User: The target is a bacterial cyclophilin-like domain-containing protein, possibly just one domain of it.

Target sequence: MHSITLLLGGKTLVASLEDNSASRDFLALLPLELELSDYGASEKIADLPKKLSTLDVPSGHSAKVGDLTYYAPWGNLAIFYRDHGYAQGLIPLGRIDTGKELMKFSGKQEIRIEKSGLIESKQLKSHFNKE

Starting minibinder, 85 residues: MRVTLEEVIREFEERMAGSPEEFERRAAELLSLIERYARDYGIDEARVRYLFLYNVKDYVRGEITAEELREIMRQILEPPLRVYQ

Modelled complex:
Amino acid sequence: MHSITLLLGGKTLVASLEDNSASRDFLALLPLELELSDYGASEKIADLPKKLSTLDVPSGHSAKVGDLTYYAPWGNLAIFYRDHGYAQGLIPLGRIDTGKELMKFSGKQEIRIEKSGLIESKQLKSHFNKE
Amino acid sequence: MRVTLEEVIREFEERMAGSPEEFERRAAELLSLIERYARDYGIDEARVRYLFLYNVKDYVRGEITAEELREIMRQILEPPLRVYQ
Repeated sequence: MHSITLLLGGKTLVASLEDNSASRDFLALLPLELELSDYGASEKIADLPKKLSTLDVPSGHSAKVGDLTYYAPWGNLAIFYRDHGYAQGLIPLGRIDTGKELMKFSGKQEIRIEKSGLIESKQLKSHFNKE
Repeated sequence: MRVTLEEVIREFEERMAGSPEEFERRAAELLSLIERYARDYGIDEARVRYLFLYNVKDYVRGEITAEELREIMRQILEPPLRVYQ
């Protein structure tokens, strides 16, 4: 699992990537600056600059609130803020661990996505230990 | 033949002219048309069905406005992604 950071309107969200071919390709694209748009009152979407590999991924997925996914037919990132029924071609990349409620915003919003790194993970663990 | 975007929008707007309850009664034919449109343009039918039904229920319950439903329908028919430019 790799930790990533999403910077949305001056706020920080923390997410974890699964280990599959699509998530590894996604990680290799970081850092990214994207414009999120709403889709279907259920998800925020943005084009990715490259298609991700789907060699070892399931054919579809039922998304839950906070899921980071890739919709292979269109080649977009999709971040869910409502549950979604099974969709063929929807590939799990990971999930938001902290701050997923911030995905419920109106209008278009720029987001920066970057690798969190091992130092950031240690700092988060140290903060919990310090109370 | 292929279902056009103009056809779908026309049928949607005709139903929006009535009450939300009337819209719901006439929704099945519109959903069938939207699913045919989705097949023709490479949009997954199951996603379109799920999103349509979910948001029509919210509209009928008064949880979203007619204008909000219009925007959602535009998104379903014309996703804001480069593949539909």

How does this design sit?

Reply: It binds mainly through helices 3 and 4. On helix 3, Arg47 forms a salt bridge with target Glu43 amid aromatic residues, Tyr50 lies against target His84 and Gly85, and Tyr54 and Asp58 meet target Arg82. Binder Leu51, Asn55, Ile72 and Gln75 gather around target Gly40, while binder Ile43 and Pro79 touch target Trp74. All structures and outcomes here are model predictions, plausible but not verified by measurement.

User: What does p.Ile43Lys + p.Asp58Leu + p.Arg82Lys do to the binder?

Reply: It is predicted to impair binding greatly, and no reliable pose emerges. A charge replaces the hydrophobic contact with target Trp74, and Leu58 cannot form a salt bridge with target Arg82. Either could matter more than the change at binder Arg82, which has no stable partner.

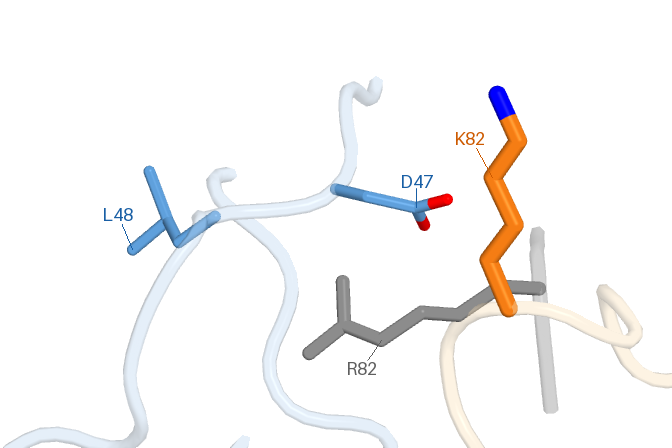
The p.Arg82Lys change near target Asp47 and Leu48, with the old side chain gray, the new one orange and target residues blue. In every panel, a dashed line is a polar contact in that particular model; the text goes by what most predictions agree on, which may be fewer bonds.

User: And p.Leu33Lys + p.Arg47Lys + p.Tyr54Leu?

Reply: This variant ranks far worse than the start and cannot be placed with confidence. Lysine keeps Arg47's charge but lacks its flat guanidinium group, which probably suits target Tyr39, Tyr71 and His84. The changes at Tyr54 and at Leu33, outside the interface, could also contribute.

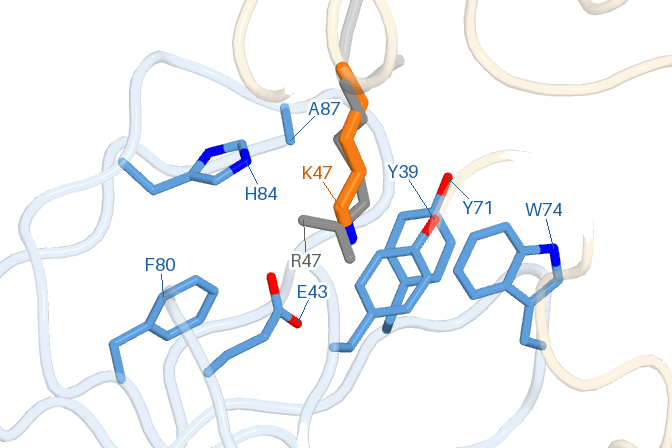
The p.Arg47Lys change among target Tyr39, Glu43, Tyr71 and His84.

User: What about p.Ile43Leu + p.Tyr54Leu + p.Val83His?

Reply: It is predicted to improve binding and becomes the current lead. Leu43 and Leu54 preserve the contacts with target Trp74 and Arg82 respectively, while binder position 83 still has no lasting partner. Position 54 apparently needs no ring, but the contacts do not explain the gain.

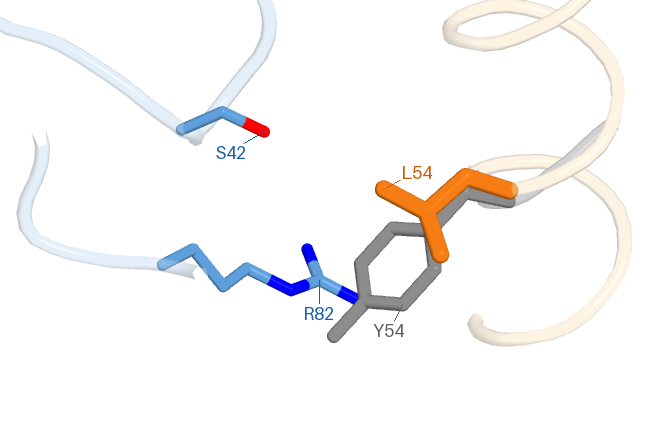
The p.Tyr54Leu change beside target Ser42 and Arg82.

User: How does p.Tyr50Leu + p.Leu81Tyr fare?

Reply: Predicted affinity is much lower than the current lead's. Leu50 still meets target His84 and Gly85, and Tyr81 adds a hydrogen bond to the target's Asp47 backbone, but binder positions 43 and 81 both lose target Trp74. That loss, or the missing ring at position 50, may outweigh the new contacts.

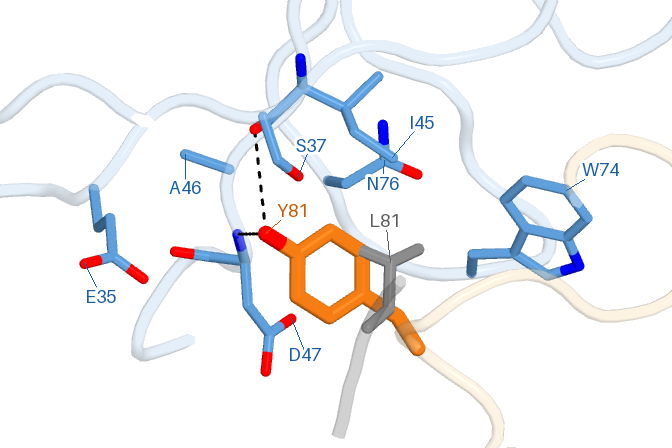
The p.Leu81Tyr change with target Ile45, Asp47, Trp74 and Asn76.

User: And p.Asp44Ile + p.Pro79Val + p.Leu81Tyr?

Reply: The combination is predicted to be very damaging, leaving the pose uncertain. Isoleucine cannot reproduce Asp44's hydrogen bond to target Tyr71, and the two helix 4 changes may disturb the fit around target Trp74.

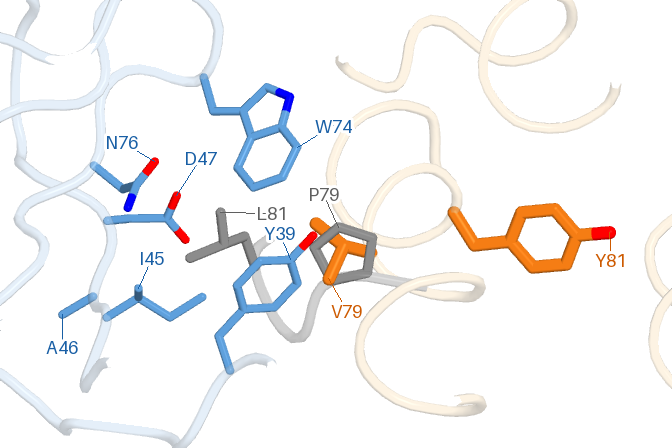
The p.Leu81Tyr + p.Pro79Val changes, overlaid on the earlier pose, near target Tyr39, Ile45 and Trp74.

User: What happens with p.Asp40Gln + p.Leu54Ser + p.Pro80Ala?

Reply: It ranks far worse. Ser54 loses leucine's contact with target Arg82, Ala80 loses proline's with target Ser37 and Ile45, and binder Leu81 leaves target Ile45 and Ala46. Binder position 40 stays out of contact, so reduced packing is the likely cause.

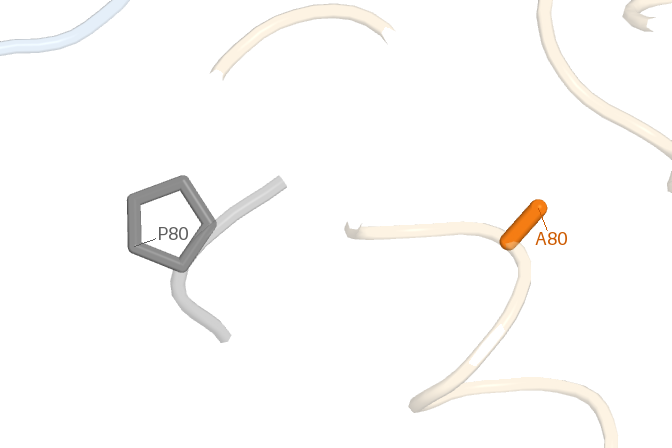
The p.Pro80Ala change, with the old binder overlaid on the new pose and no target residue close enough to draw.

User: And p.Arg47Ala + p.Leu81Phe?

Reply: This variant is predicted to bind far more weakly, with no dependable placement. Alanine removes Arg47's salt bridge to target Glu43 and its reach to Tyr71. That seems costly, though the larger Phe81 might also fit poorly near target Ile45.

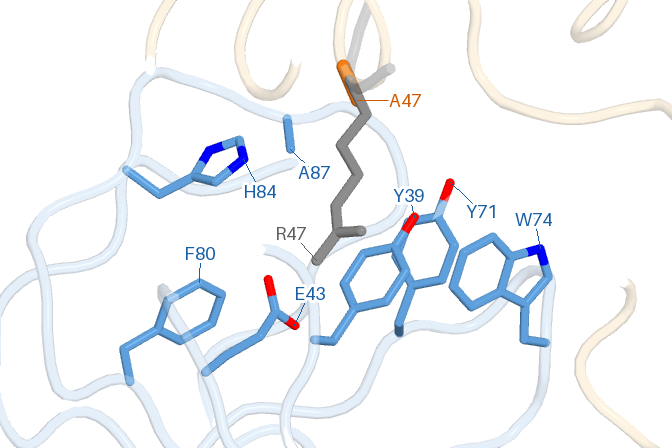
The p.Arg47Ala change, overlaid on the earlier pose, among target Tyr39, Glu43 and Tyr71.

User: What of p.Arg47Gly + p.Tyr50His + p.Leu54Pro?

Reply: It is predicted to impair binding severely, and the pose is unresolved. Glycine cannot pair with target Glu43, and His50 offers target His84 a smaller ring. Glycine and proline also tend to destabilize helices, so helix 3 itself may suffer.

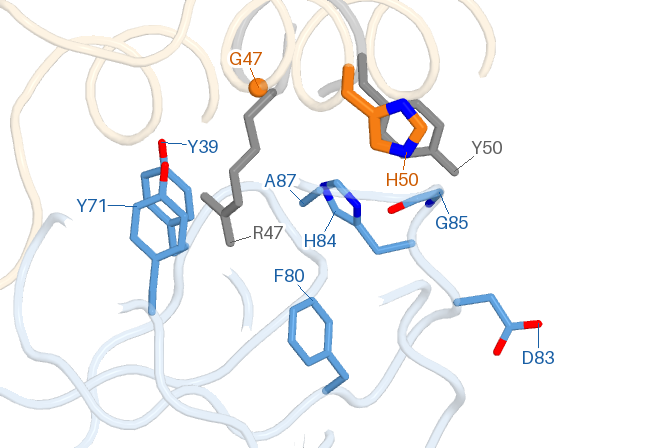
The p.Arg47Gly + p.Tyr50His changes, overlaid on the earlier pose, near target Tyr71, His84 and Gly85.

User: And p.Leu43Asp + p.Tyr50Ile + p.Leu54Lys?

Reply: Predicted affinity is far lower, without a trustworthy pose. Asp43 would put a charge against target Trp74, Ile50 removes the ring beside target His84, and Lys54 may repel target Arg82. Their effects cannot be separated.

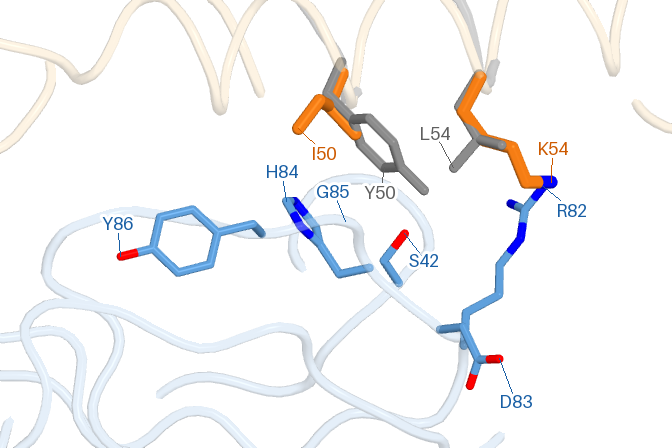
The p.Tyr50Ile + p.Leu54Lys changes, overlaid on the earlier pose, near target Arg82, His84 and Gly85.

User: How about p.Tyr50His + p.Gln75His + p.Arg82Glu?

Reply: It ranks far worse and finds no convincing position. In the current lead, binder Arg82 pairs with target Asp47, which glutamate would probably repel. The histidines may also lose the hydrogen bonds that Tyr50 and Gln75 make to the target backbone at Gly85 and Gly40.

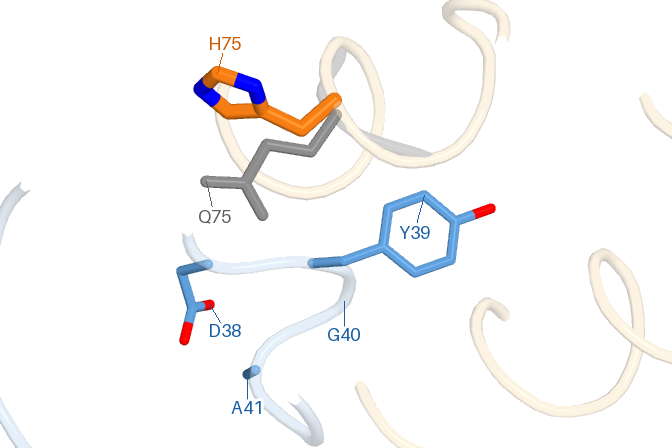
The p.Gln75His change, overlaid on the earlier pose, beside target Asp38, Tyr39, Gly40 and Ala41.

User: And p.Val3Leu + p.Tyr50Phe?

Reply: This pair is predicted to be advantageous and is carried forward. Phe50 gives up the hydrogen bond to the target's Gly85 backbone yet stays against His84 and Gly85, suggesting that the ring matters more than the hydroxyl. Binder Ile76 gains target Gly40, while Leu43 loses target Trp74. Position 3 has no regular target contact, but an indirect contribution is possible.

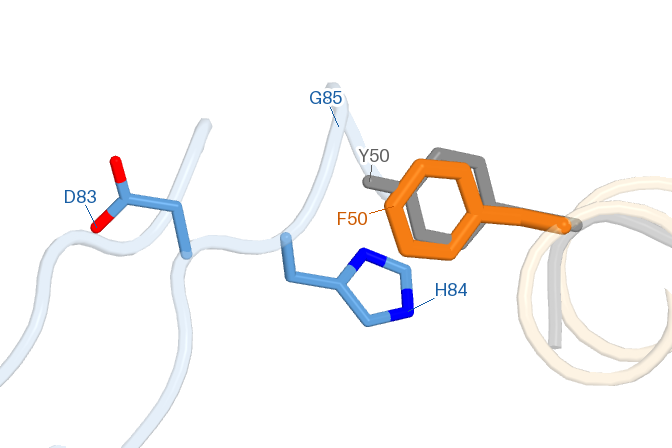
The p.Tyr50Phe change beside target Asp83, His84 and Gly85.

User: What does p.Arg26Ser + p.Pro79Glu + p.Pro80Ala do?

Reply: The variant is predicted to bind more tightly and becomes the current lead. Glu79 keeps proline's contacts with target Tyr39 and Trp74 and adds Ile45, despite the like charge of nearby target Asp47. Ala80 only grazes Trp74, and position 26 remains outside the interface. Binder Leu43 regains Trp74 as Leu81 loses it, and Ile76 settles against Tyr39. The added packing may compensate for the hydrogen bonds that binder Gln75 and Ile76 lose.

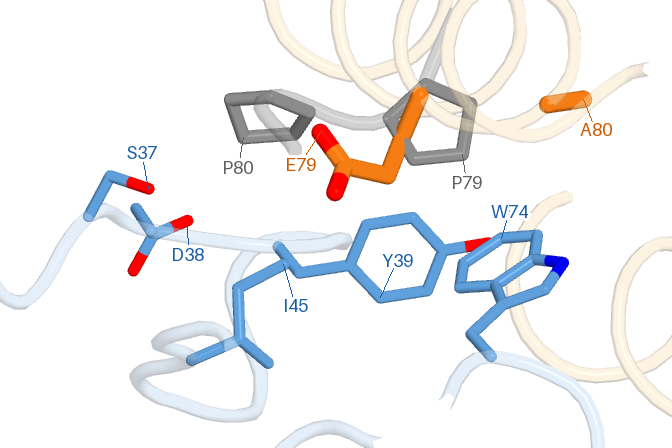
The p.Pro79Glu + p.Pro80Ala changes near target Ser37, Tyr39, Ile45 and Trp74.

User: And p.Arg47Tyr + p.Ile76Tyr + p.Glu79Met?

Reply: It is predicted to be highly damaging, with no credible pose. Tyr47 cannot form the salt bridge to target Glu43, and Tyr76 may be too bulky against target Tyr39 and Gly40. The effect of Met79, which removes a like charge near target Asp47, is unknown on its own.

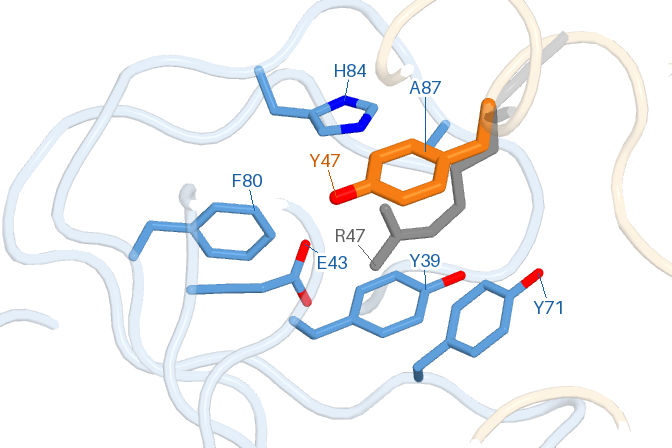
The p.Arg47Tyr change, overlaid on the earlier pose, among target Glu43, Tyr71 and His84.

User: What about p.Leu54Ala + p.Asp58Trp?

Reply: Predicted affinity is much lower, and the placement is unreliable. Both positions serve target Arg82: alanine shortens the side chain resting against it, and tryptophan replaces its charge partner with bulk. Together they probably loosen the hold on that arginine.

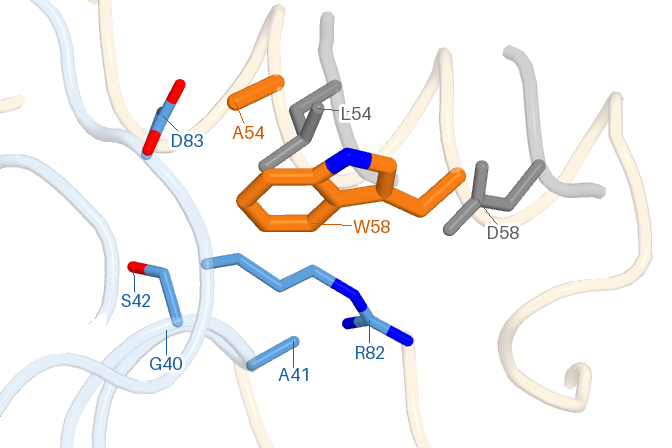
The p.Asp58Trp + p.Leu54Ala changes near target Ala41, Ser42 and Arg82.

User: And p.Asn55Glu + p.Arg82Lys?

Reply: It ranks far worse. Glu55 trades a hydrogen bond to the target's Gly40 backbone for a salt bridge with target Arg82, while binder Lys82 loses the bridge to target Asp47. Binder Gln75 gains a hydrogen bond to the target's Asp38 backbone, but Leu51 and Ile72 lose target Gly40 and Ala41 respectively. The new bonds apparently cannot offset the losses.

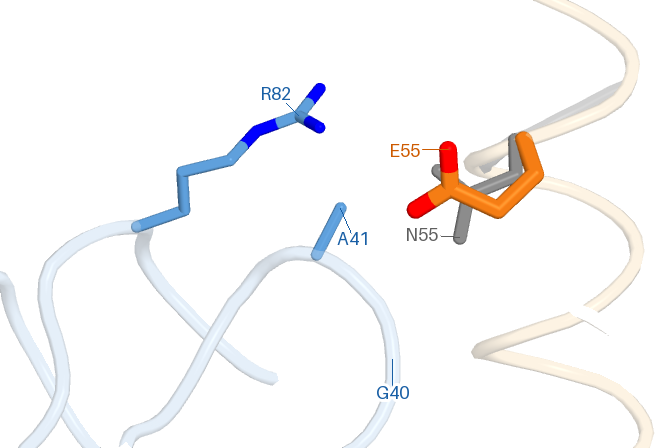
The p.Asn55Glu change beside target Gly40, Ala41 and Arg82.

User: How does p.Met16Leu + p.Leu53Asn fare?

Reply: Predicted affinity is higher, making this the current lead. Neither position, on helices 1 and 3 respectively, consistently touches the target before or after. The contacts offer no explanation, though an effect on the binder's own fold is possible.

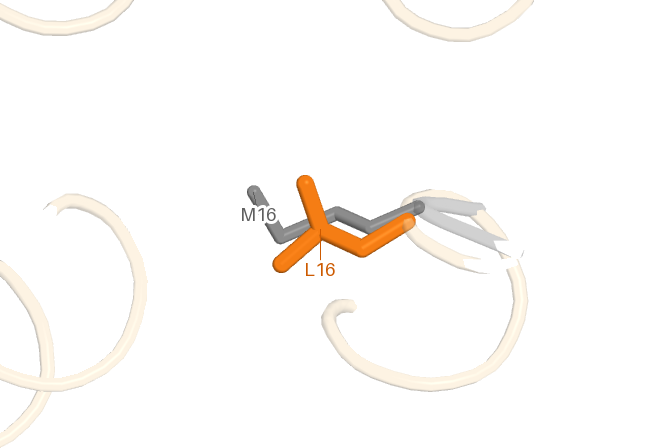
The p.Met16Leu change, with no target residue near enough to draw.

User: And p.Asp44Ala + p.Phe50Tyr + p.His83Val?

Reply: It is predicted to bind far more weakly, and its pose is uncertain. The changes replace Asp44, which brushes target Tyr71 and Gln88, restore the hydroxyl near target His84, and remove the His83 ring that now meets target Trp74. Tyr50 and Val83 both occur in the starting design, so their effects may depend on the surrounding changes.

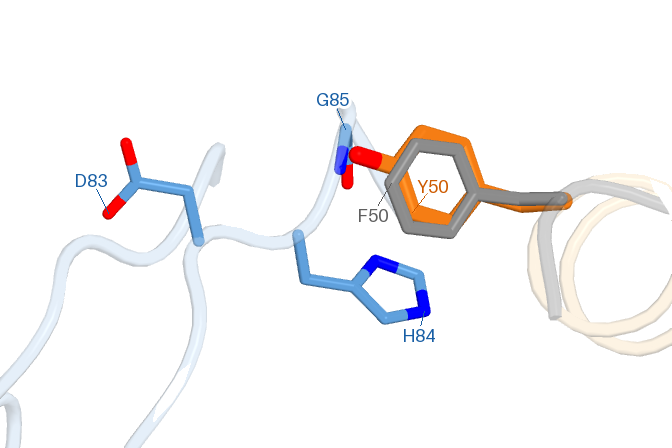
The p.Phe50Tyr change beside target Asp83, His84 and Gly85.

User: Which design ranks best overall?

Reply: The current lead, which ranks far better than the start and has a confidently predicted interface. It carries p.Val3Leu + p.Met16Leu + p.Arg26Ser + p.Ile43Leu + p.Tyr50Phe + p.Leu53Asn + p.Tyr54Leu + p.Pro79Glu + p.Pro80Ala + p.Val83His.

Final sequence: MRLTLEEVIREFEERLAGSPEEFERSAAELLSLIERYARDYGLDEARVRFLFNLNVKDYVRGEITAEELREIMRQILEEALRHYQ

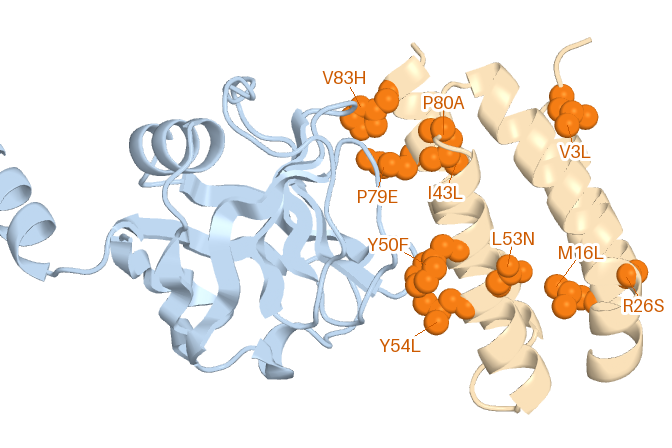
The whole final complex, with the target pale blue, the binder pale orange and side chains that differ from the start as orange spheres.

User: What does this target want from a binder?

Reply: Every variant combines changes, so the preferences at single positions are inferences. The predictions favor complementary charges: binder Arg47 for target Glu43, binder Asp58 for target Arg82, and binder Arg82 for target Asp47.

They also favor aliphatic side chains at binder positions 51, 72 and 76 around target Tyr39 to Ala41, with Asn55 hydrogen bonding to the backbone there. Binder Phe50 suits target His84 and Gly85, Leu54 suits target Arg82, and binder Leu43, Glu79 and His83 cover target Trp74.

They argue against replacing Arg47, Asn55, Asp58 or binder Arg82, even with lysine for arginine. They also disfavor combinations with a charge at position 43, an aliphatic residue or histidine at 50, a small, charged or helix-breaking residue at 54, or an aromatic ring at 76 or 81.